# Mutating a minibinder against a bacterial lectin

The target was a lectin from Pseudomonadota.

Target sequence: MNRIDILIAVDVLGALAAGTLEGCVYLVDTNKYLGSWQEGQSALNTVCQDGQSLTWSITPVDPGSQIDITAFSGQMVDQNICVPAPDPFMGNTVWNGRVETQGAFASYPYSVTVTMSGKAMTFASYLKVV

Starting minibinder sequence: GRRVVAERVKDEDDPDKDYIALIIIDEDDDGDANVTVIVLALDNKKKTKRFVVKTKKEDPTEELKKEIKKLIQ

The two are predicted to dock like this:
Amino acid sequence: MNRIDILIAVDVLGALAAGTLEGCVYLVDTNKYLGSWQEGQSALNTVCQDGQSLTWSITPVDPGSQIDITAFSGQMVDQNICVPAPDPFMGNTVWNGRVETQGAFASYPYSVTVTMSGKAMTFASYLKVV
Amino acid sequence: GRRVVAERVKDEDDPDKDYIALIIIDEDDDGDANVTVIVLALDNKKKTKRFVVKTKKEDPTEELKKEIKKLIQ
Repeated sequence: MNRIDILIAVDVLGALAAGTLEGCVYLVDTNKYLGSWQEGQSALNTVCQDGQSLTWSITPVDPGSQIDITAFSGQMVDQNICVPAPDPFMGNTVWNGRVETQGAFASYPYSVTVTMSGKAMTFASYLKVV
Repeated sequence: GRRVVAERVKDEDDPDKDYIALIIIDEDDDGDANVTVIVLALDNKKKTKRFVVKTKKEDPTEELKKEIKKLIQ
């Protein structure tokens, strides 16, 4: 079964200056057969299937900045659709999960909380299970 | 302004291996652009690599593809 990788790039300097992640988060994924990605913004709907493994990798746009994921939340987590955990070797910059929907087709919103220079901010995205 | 494009980058030496690249194009009012490319290596380490290209516009596609291929080698 194909693994899906999701890259989260964050304009850390812009987010800290503005006090918000609005307009500062860029998501892309590697869905080979059917994928959604949106130019520029955090509203990517990652298309996936029940049973797939997902990996989220986070990086700052500017190489001198630092950013970590600290939590996943929202309907995706609350309904146990996918409960990501930090990679045991990569720490808080890589998180892994497995999609478990028992065959349901739905869109599951989720939120990601990140930490940048001691500041926590949250953005939202979606899994679309087909 | 800023444009963001996502590309799937295929490893021509390993047809089962894909990479993803996020291309961030920052253009100033004079038409100069800084293009930041972030490539996620899909090996078991999931590390990102990045490079920046400064260009006067035009289509930088071939230069970006060459730089991405160097980065993932």

Every structure here was predicted, and each mutant's ranking was computed from its modelled interface rather than measured.

1. The first mutant carried N44L, in the binder's fourth strand, where Asn44 had made no consistent contact with the target. It ranked lower than the starting design and was set aside. Leucine found no lasting partner either, while binder Ile20 lost target Thr30 and binder Thr48 lost target Thr59. In this setting, the added hydrophobic surface apparently had nowhere to bury itself.

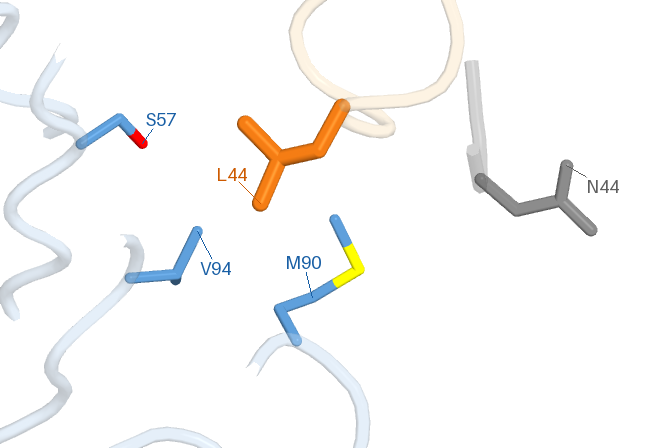
N44L near target Ser57, Met90 and Val94, with the old binder overlaid on the new pose (old side chain gray, new one orange, target residues blue). These views use one predicted model apiece and draw its polar contacts as dashes; the text goes by what most predictions agree on, which may be fewer bonds.

2. K46N and T48S changed the same strand. Binder Lys46 had formed a salt bridge with target Asp5 and touched Thr55 and Val94, though it sat near the positive Arg3; binder Thr48 had rested on target Thr59. The mutant ranked far lower than the start and could not be placed reliably on the lectin. Shortening both side chains may have removed too much packing surface.

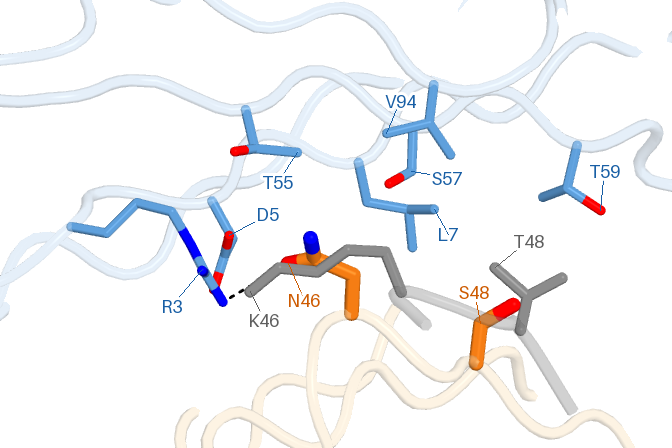
K46N and T48S beside target Arg3, Asp5, Thr55, Thr59 and Val94.

3. A6L enlarged a first-strand residue that had touched target Val28 and Trp37, while L40V trimmed a third-strand residue lying against target Ser57. Together they ranked lower. Leu6 kept Val28 but traded Trp37 for Glu39, Val40 met target Leu7 instead of Ser57, and binder Thr48 left target Thr59. Redistributing bulk perhaps altered how the binder's sheet lay on the lectin.

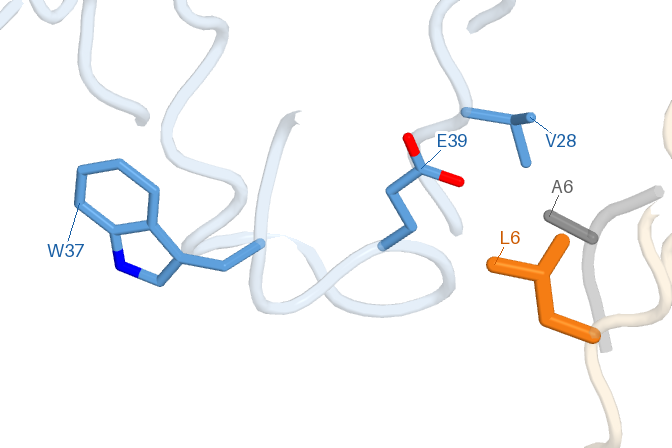
A6L with target Val28, Trp37 and Glu39.

4. In the binder's second strand, I20Y was paired with I24G. Ile20 had covered target Val28 and Thr30, and Ile24 had nestled against target Tyr26 and Val61. The ranking came out far lower, and no dependable binding pose emerged. Glycine would have left a hole beside Tyr26, and the new tyrosine might have crowded its site, but the two effects could not be separated.

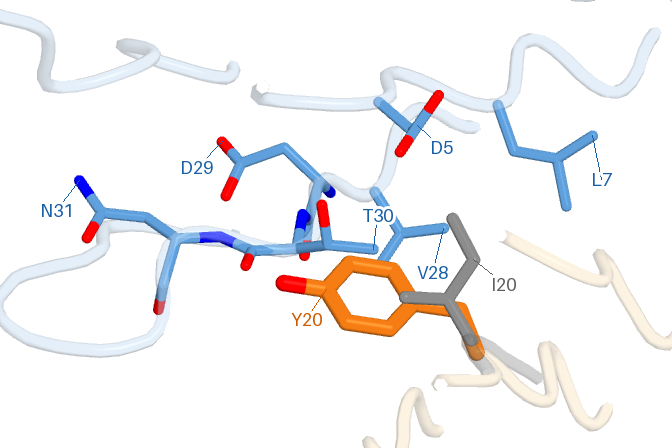
I20Y overlaid on the earlier design's pose, near target Leu7, Val28, Asp29 and Thr30.

5. This mutant combined L22I and R50M. Binder Leu22 had leaned on target Tyr26, while binder Arg50 had hydrogen-bonded to target Thr59 and the Pro60 backbone and lain against Pro63. It ranked far lower, with a pose too uncertain to interpret. Methionine lacks arginine's hydrogen-bond donors, and isoleucine branches closer to the backbone than leucine, so either could have spoiled the fit.

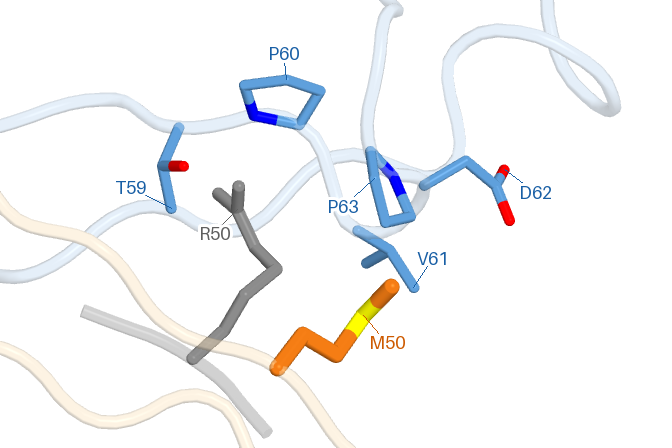
R50M alongside the target stretch from Thr59 to Pro63.

6. V4N and I24M altered two binder residues that both touched target Tyr26, with Ile24 also reaching target Val61. The pair ranked far lower than the start, which remained the best design so far. The prediction settled on no trustworthy arrangement. A polar amide and a long, flexible methionine were plausibly poorer company for the aromatic ring than two compact, branched hydrophobes.

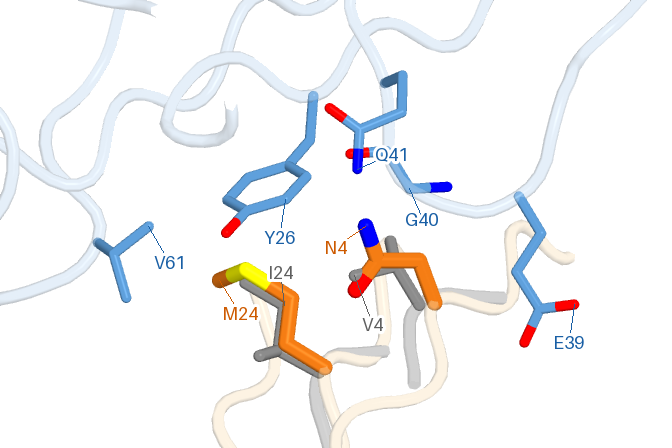
V4N and I24M overlaid on the earlier design's pose, around target Tyr26, Gly40 and Val61.

7. L42P came with K46I. In a binder loop, Leu42 had touched target Asp5 and Thr30 and made a backbone hydrogen bond to Arg3; binder Lys46 still had its salt bridge to Asp5, close to the like-charged Arg3. This mutant ranked far higher and became the best design so far. Pro42 kept the backbone bond, Ile46 settled on target Leu7 and Thr59, and binder Leu22 and Ile38 also reached Leu7. Burying that leucine and relieving charge repulsion probably outweighed the lost salt bridge, although proline may also have helped by stiffening the loop.

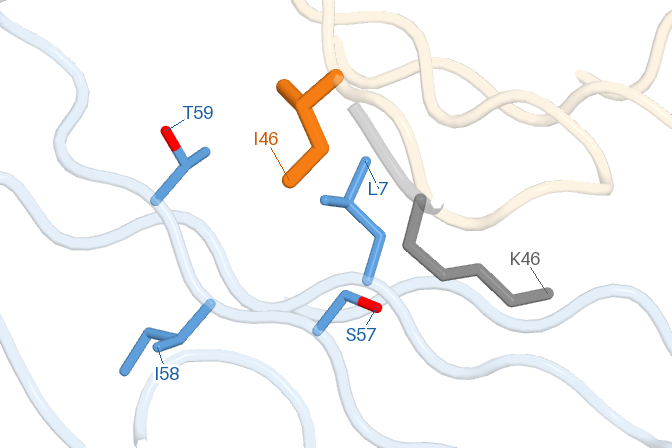
K46I with target Leu7, Ser57, Ile58 and Thr59, the old binder overlaid on the new pose.

8. On that new background came V4I and N44G. Binder Val4 had been touching target Tyr26 and Gly40, and binder Asn44 now met target Val94. The result ranked lower. Ile4 kept only Tyr26, Gly44 merely grazed target Ser57 and Met90, and binder Leu22 slipped off target Leu7. Thinner packing, or a strand loosened by glycine, could have accounted for the drop.

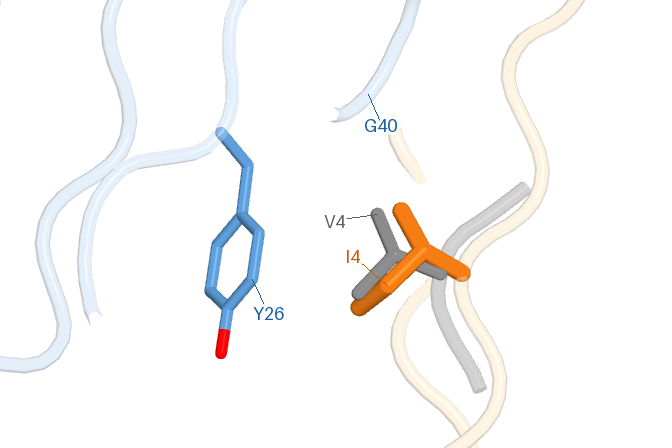
V4I next to target Tyr26 and Gly40.

9. L22Y and T48R introduced two larger side chains. Binder Leu22 had sat among target Leu7, Tyr26, Leu27 and Val28, whereas binder Thr48 had only brushed target Val61 and Pro63. The mutant ranked far lower. Yet Tyr22 hydrogen-bonded to the target backbone and reached Ala9, and Arg48 bonded to target Thr59 and the Pro60 backbone. Meanwhile, binder Val4, Arg8 and Ile20 lost their contacts with target Gly40, Asp29 and Leu7, respectively. The extra bulk may have gained local interactions at the expense of the wider fit.

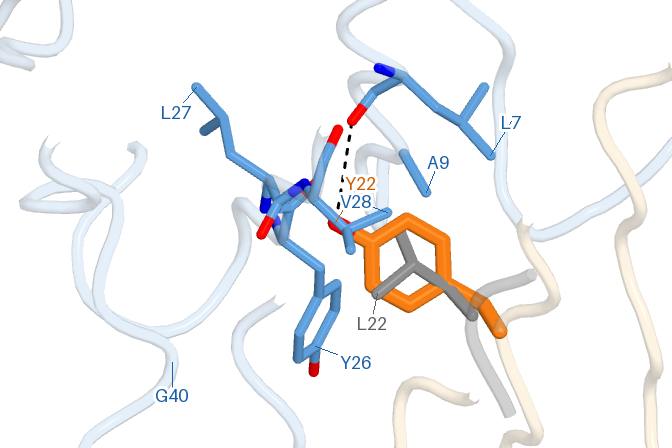
L22Y among target Leu7, Ala9, Tyr26, Leu27 and Val28.

10. I20V shortened a binder residue spanning target Leu7, Val28, Asp29 and Thr30, and I46R replaced the isoleucine on target Leu7 and Thr59. This combination ranked far lower than the best design so far. Val20 retained Val28 and Thr30, and Arg46 kept Thr59 while hydrogen-bonding to target Ser57. Both lost Leu7, however, as did binder Leu22. A charged group was possibly a poor match for the edge of this hydrophobic patch, though neither mutation was tested alone.

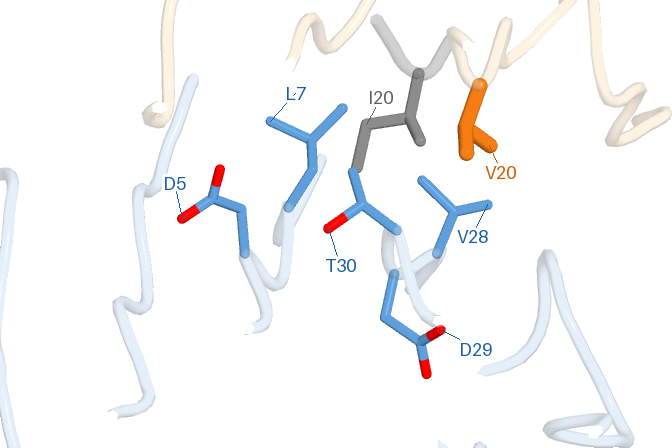
I20V facing target Leu7, Val28, Asp29 and Thr30.

11. I20A, on its own, cut back the same binder isoleucine that had stretched from target Leu7 to Thr30. The ranking was essentially unchanged, and Ile20 stayed. Ala20 touched only target Val28, but binder Leu40, Asn44 and Ile46 picked up target Asp5, Thr55 and Ser57, respectively, perhaps in compensation. Since even alanine was tolerated here, I46R looked the likelier source of the previous mutant's fall.

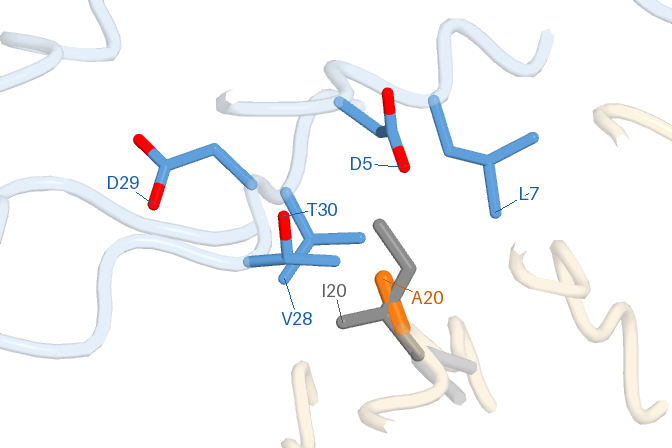
I20A with target Asp5, Leu7 and the segment from Val28 to Thr30.

12. D18I was combined with N44L. Binder Asp18 had formed a salt bridge with target Lys32, and binder Asn44 had rested against target Val94. The mutant ranked higher, and both mutations were carried forward. Ile18 lay on target Thr30 and Leu44 on target Asp5 and Thr55, although binder Ile46 lost target Leu7. N44L alone had lowered the starting design's rank, when the leucine found nothing to touch. Either the revised interface now gave it a useful seat, or D18I supplied the gain.

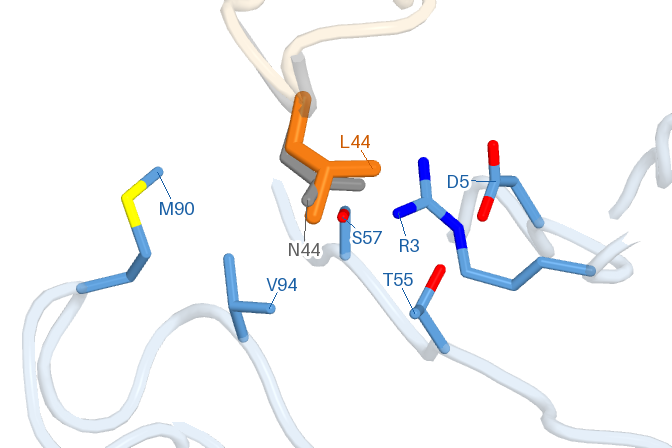
N44L surrounded by target Asp5, Thr55, Met90 and Val94.

13. Next came P42E and R50L. Binder Pro42 had held target Arg3 through a backbone hydrogen bond, and binder Arg50 by now formed a salt bridge with target Asp62 while lying against Pro63. The pair ranked far lower and yielded no convincing complex. As in mutant 5, removing the charge at position 50 accompanied a steep fall, but a more flexible loop at position 42 could also have contributed.

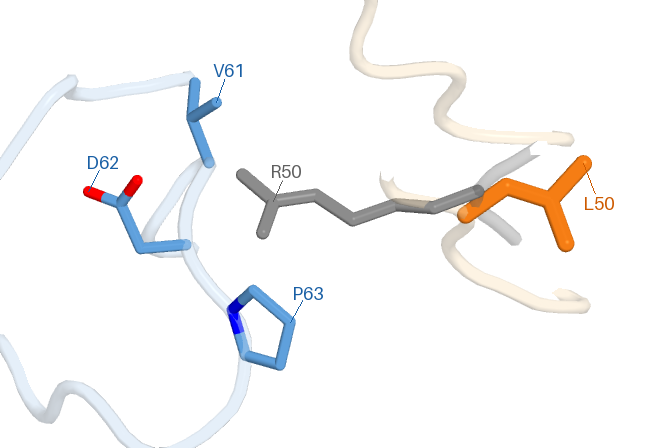
R50L near target Val61, Asp62 and Pro63.

14. L64G removed a side chain from the binder's helix, where Leu64 had no sustained contact with the lectin. It ranked higher, making this the best design so far. Gly64 had no regular target partner either, so the contacts did not explain the gain. Glycine usually destabilizes helices, which made this a poor basis for a general rule.

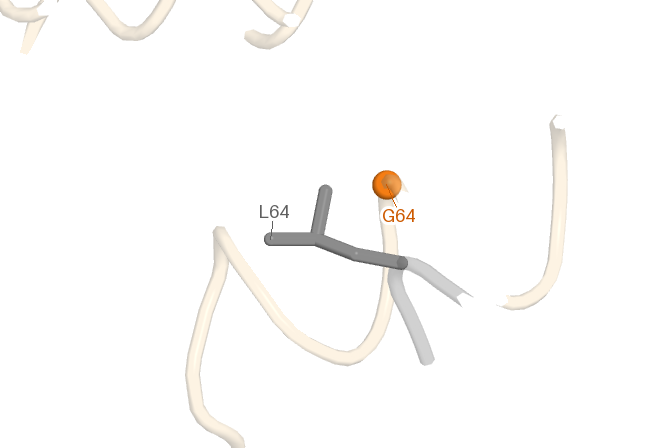
L64G in the binder, with no target residue close enough to show.

15. R2S and I20K were tried together. Binder Arg2 had made a salt bridge with target Asp11 and a hydrogen bond to Tyr26; binder Ile20 still covered target Leu7 and Val28 through Thr30. The mutant ranked far lower. Ser2 scarcely reached Tyr26, while Lys20 gave up Leu7 but gained a salt bridge to target Glu39 and a hydrogen bond to the Asp29 backbone. Binder Arg8 lost its own bond to that backbone. Losing the Arg2 anchor was a plausible cause, though the lysine could have shared the blame.

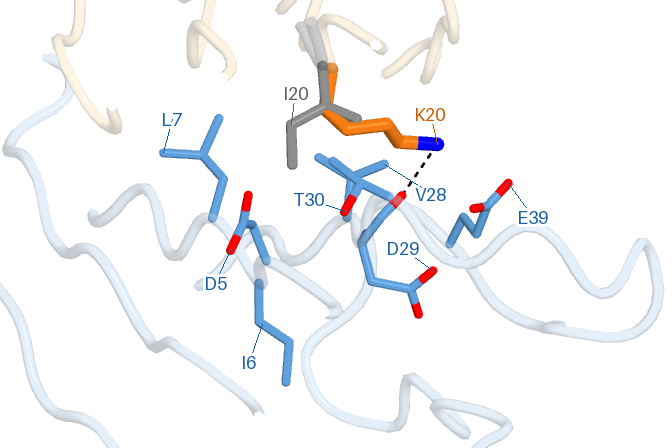
I20K amid target Leu7, Val28, Asp29, Thr30 and Glu39.

16. R50K exchanged one positive residue for another where binder Arg50 had engaged target Asp62 and Pro63. It ranked about level with the best design so far, and arginine was retained. Lys50 preserved the salt bridge without the Pro63 contact. Set beside the methionine and leucine mutants, each of which carried a second mutation, this suggested that charge mattered more here than exact shape.

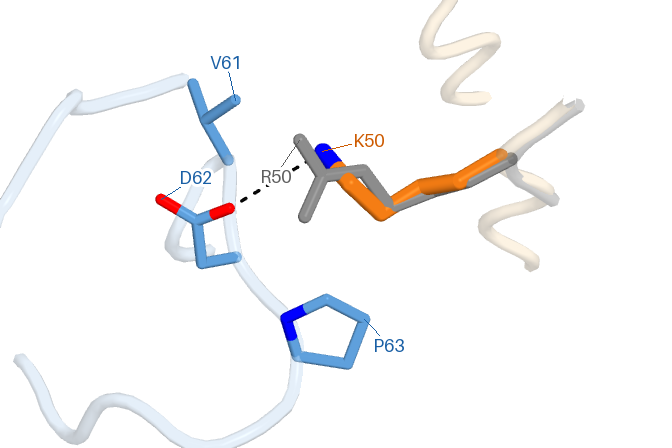
R50K beside target Val61, Asp62 and Pro63.

17. I20P put proline into the binder's second strand, replacing the isoleucine that touched target Leu7, Val28, Asp29 and Thr30. The ranking hardly moved, and the mutation was not kept. Pro20 held all of those partners except Leu7. Binder Arg8 gained target Glu39 and the binder's Pro15 backbone bonded to target Lys32, but binder Lys10 approached that same positive charge and binder Arg50 lost its salt bridge. Gains and losses may have balanced, implying that even this bridge was not indispensable.

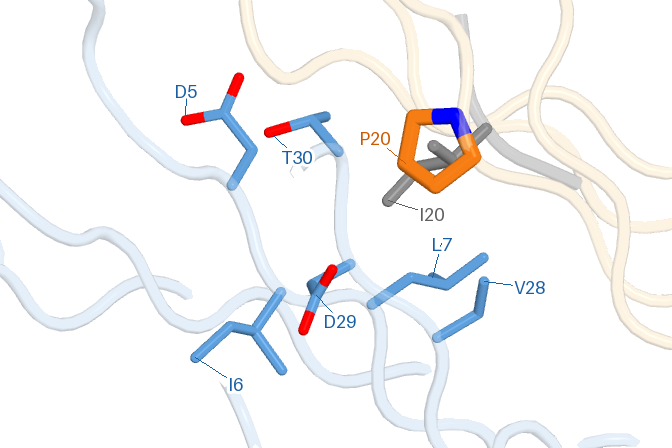
I20P opposite target Leu7, Val28, Asp29 and Thr30.

The best design overall was mutant 14, which carried D18I, L42P, N44L, K46I and L64G. It ranked far higher than the start, and its interface was predicted with confidence.

Final sequence: GRRVVAERVKDEDDPDKIYIALIIIDEDDDGDANVTVIVLAPDLKIKTKRFVVKTKKEDPTEEGKKEIKKLIQ

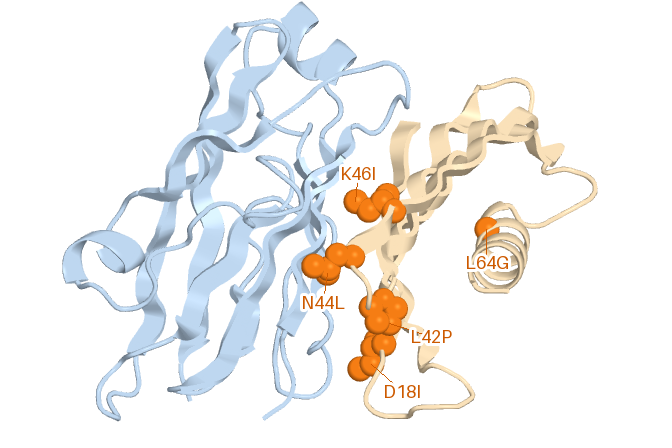
The whole final complex, with the target pale blue, the binder pale orange and the side chains that differ from the start as orange spheres.

Against this lectin, the predictions favored a binder sheet with medium-sized hydrophobic side chains covering target Leu7, Tyr26, Val28, Thr59 and Val61. Binder Val4, Leu22 and Ile24 gathered around Tyr26, and the small Ala6 met Val28. Binder Ile20, Leu22, Ile38 and Leu40 covered Leu7, with Ile46 on Thr59. The largest gain came when Ile46 arrived together with Pro42, which kept the backbone bond to target Arg3. Hydrophobic residues at binder positions 18 and 44 were favored as a pair once those were in place.

Around that center, the predictions favored positive side chains facing the target's aspartates: binder Arg2 with Asp11, Arg8 with Asp29, and arginine or lysine at position 50 with Asp62. Binder position 20 was forgiving despite its broad contact, accepting alanine or proline.

The changes to avoid were inferred mostly from paired mutations, so each was less certain alone. They included removing the positive charge at binder position 2 or 50, putting polar or charged residues at 46, adding bulk at 22 and 48, and disturbing the branched hydrophobes around target Tyr26. New hydrogen bonds did not rescue mutants that gave up the surrounding fit.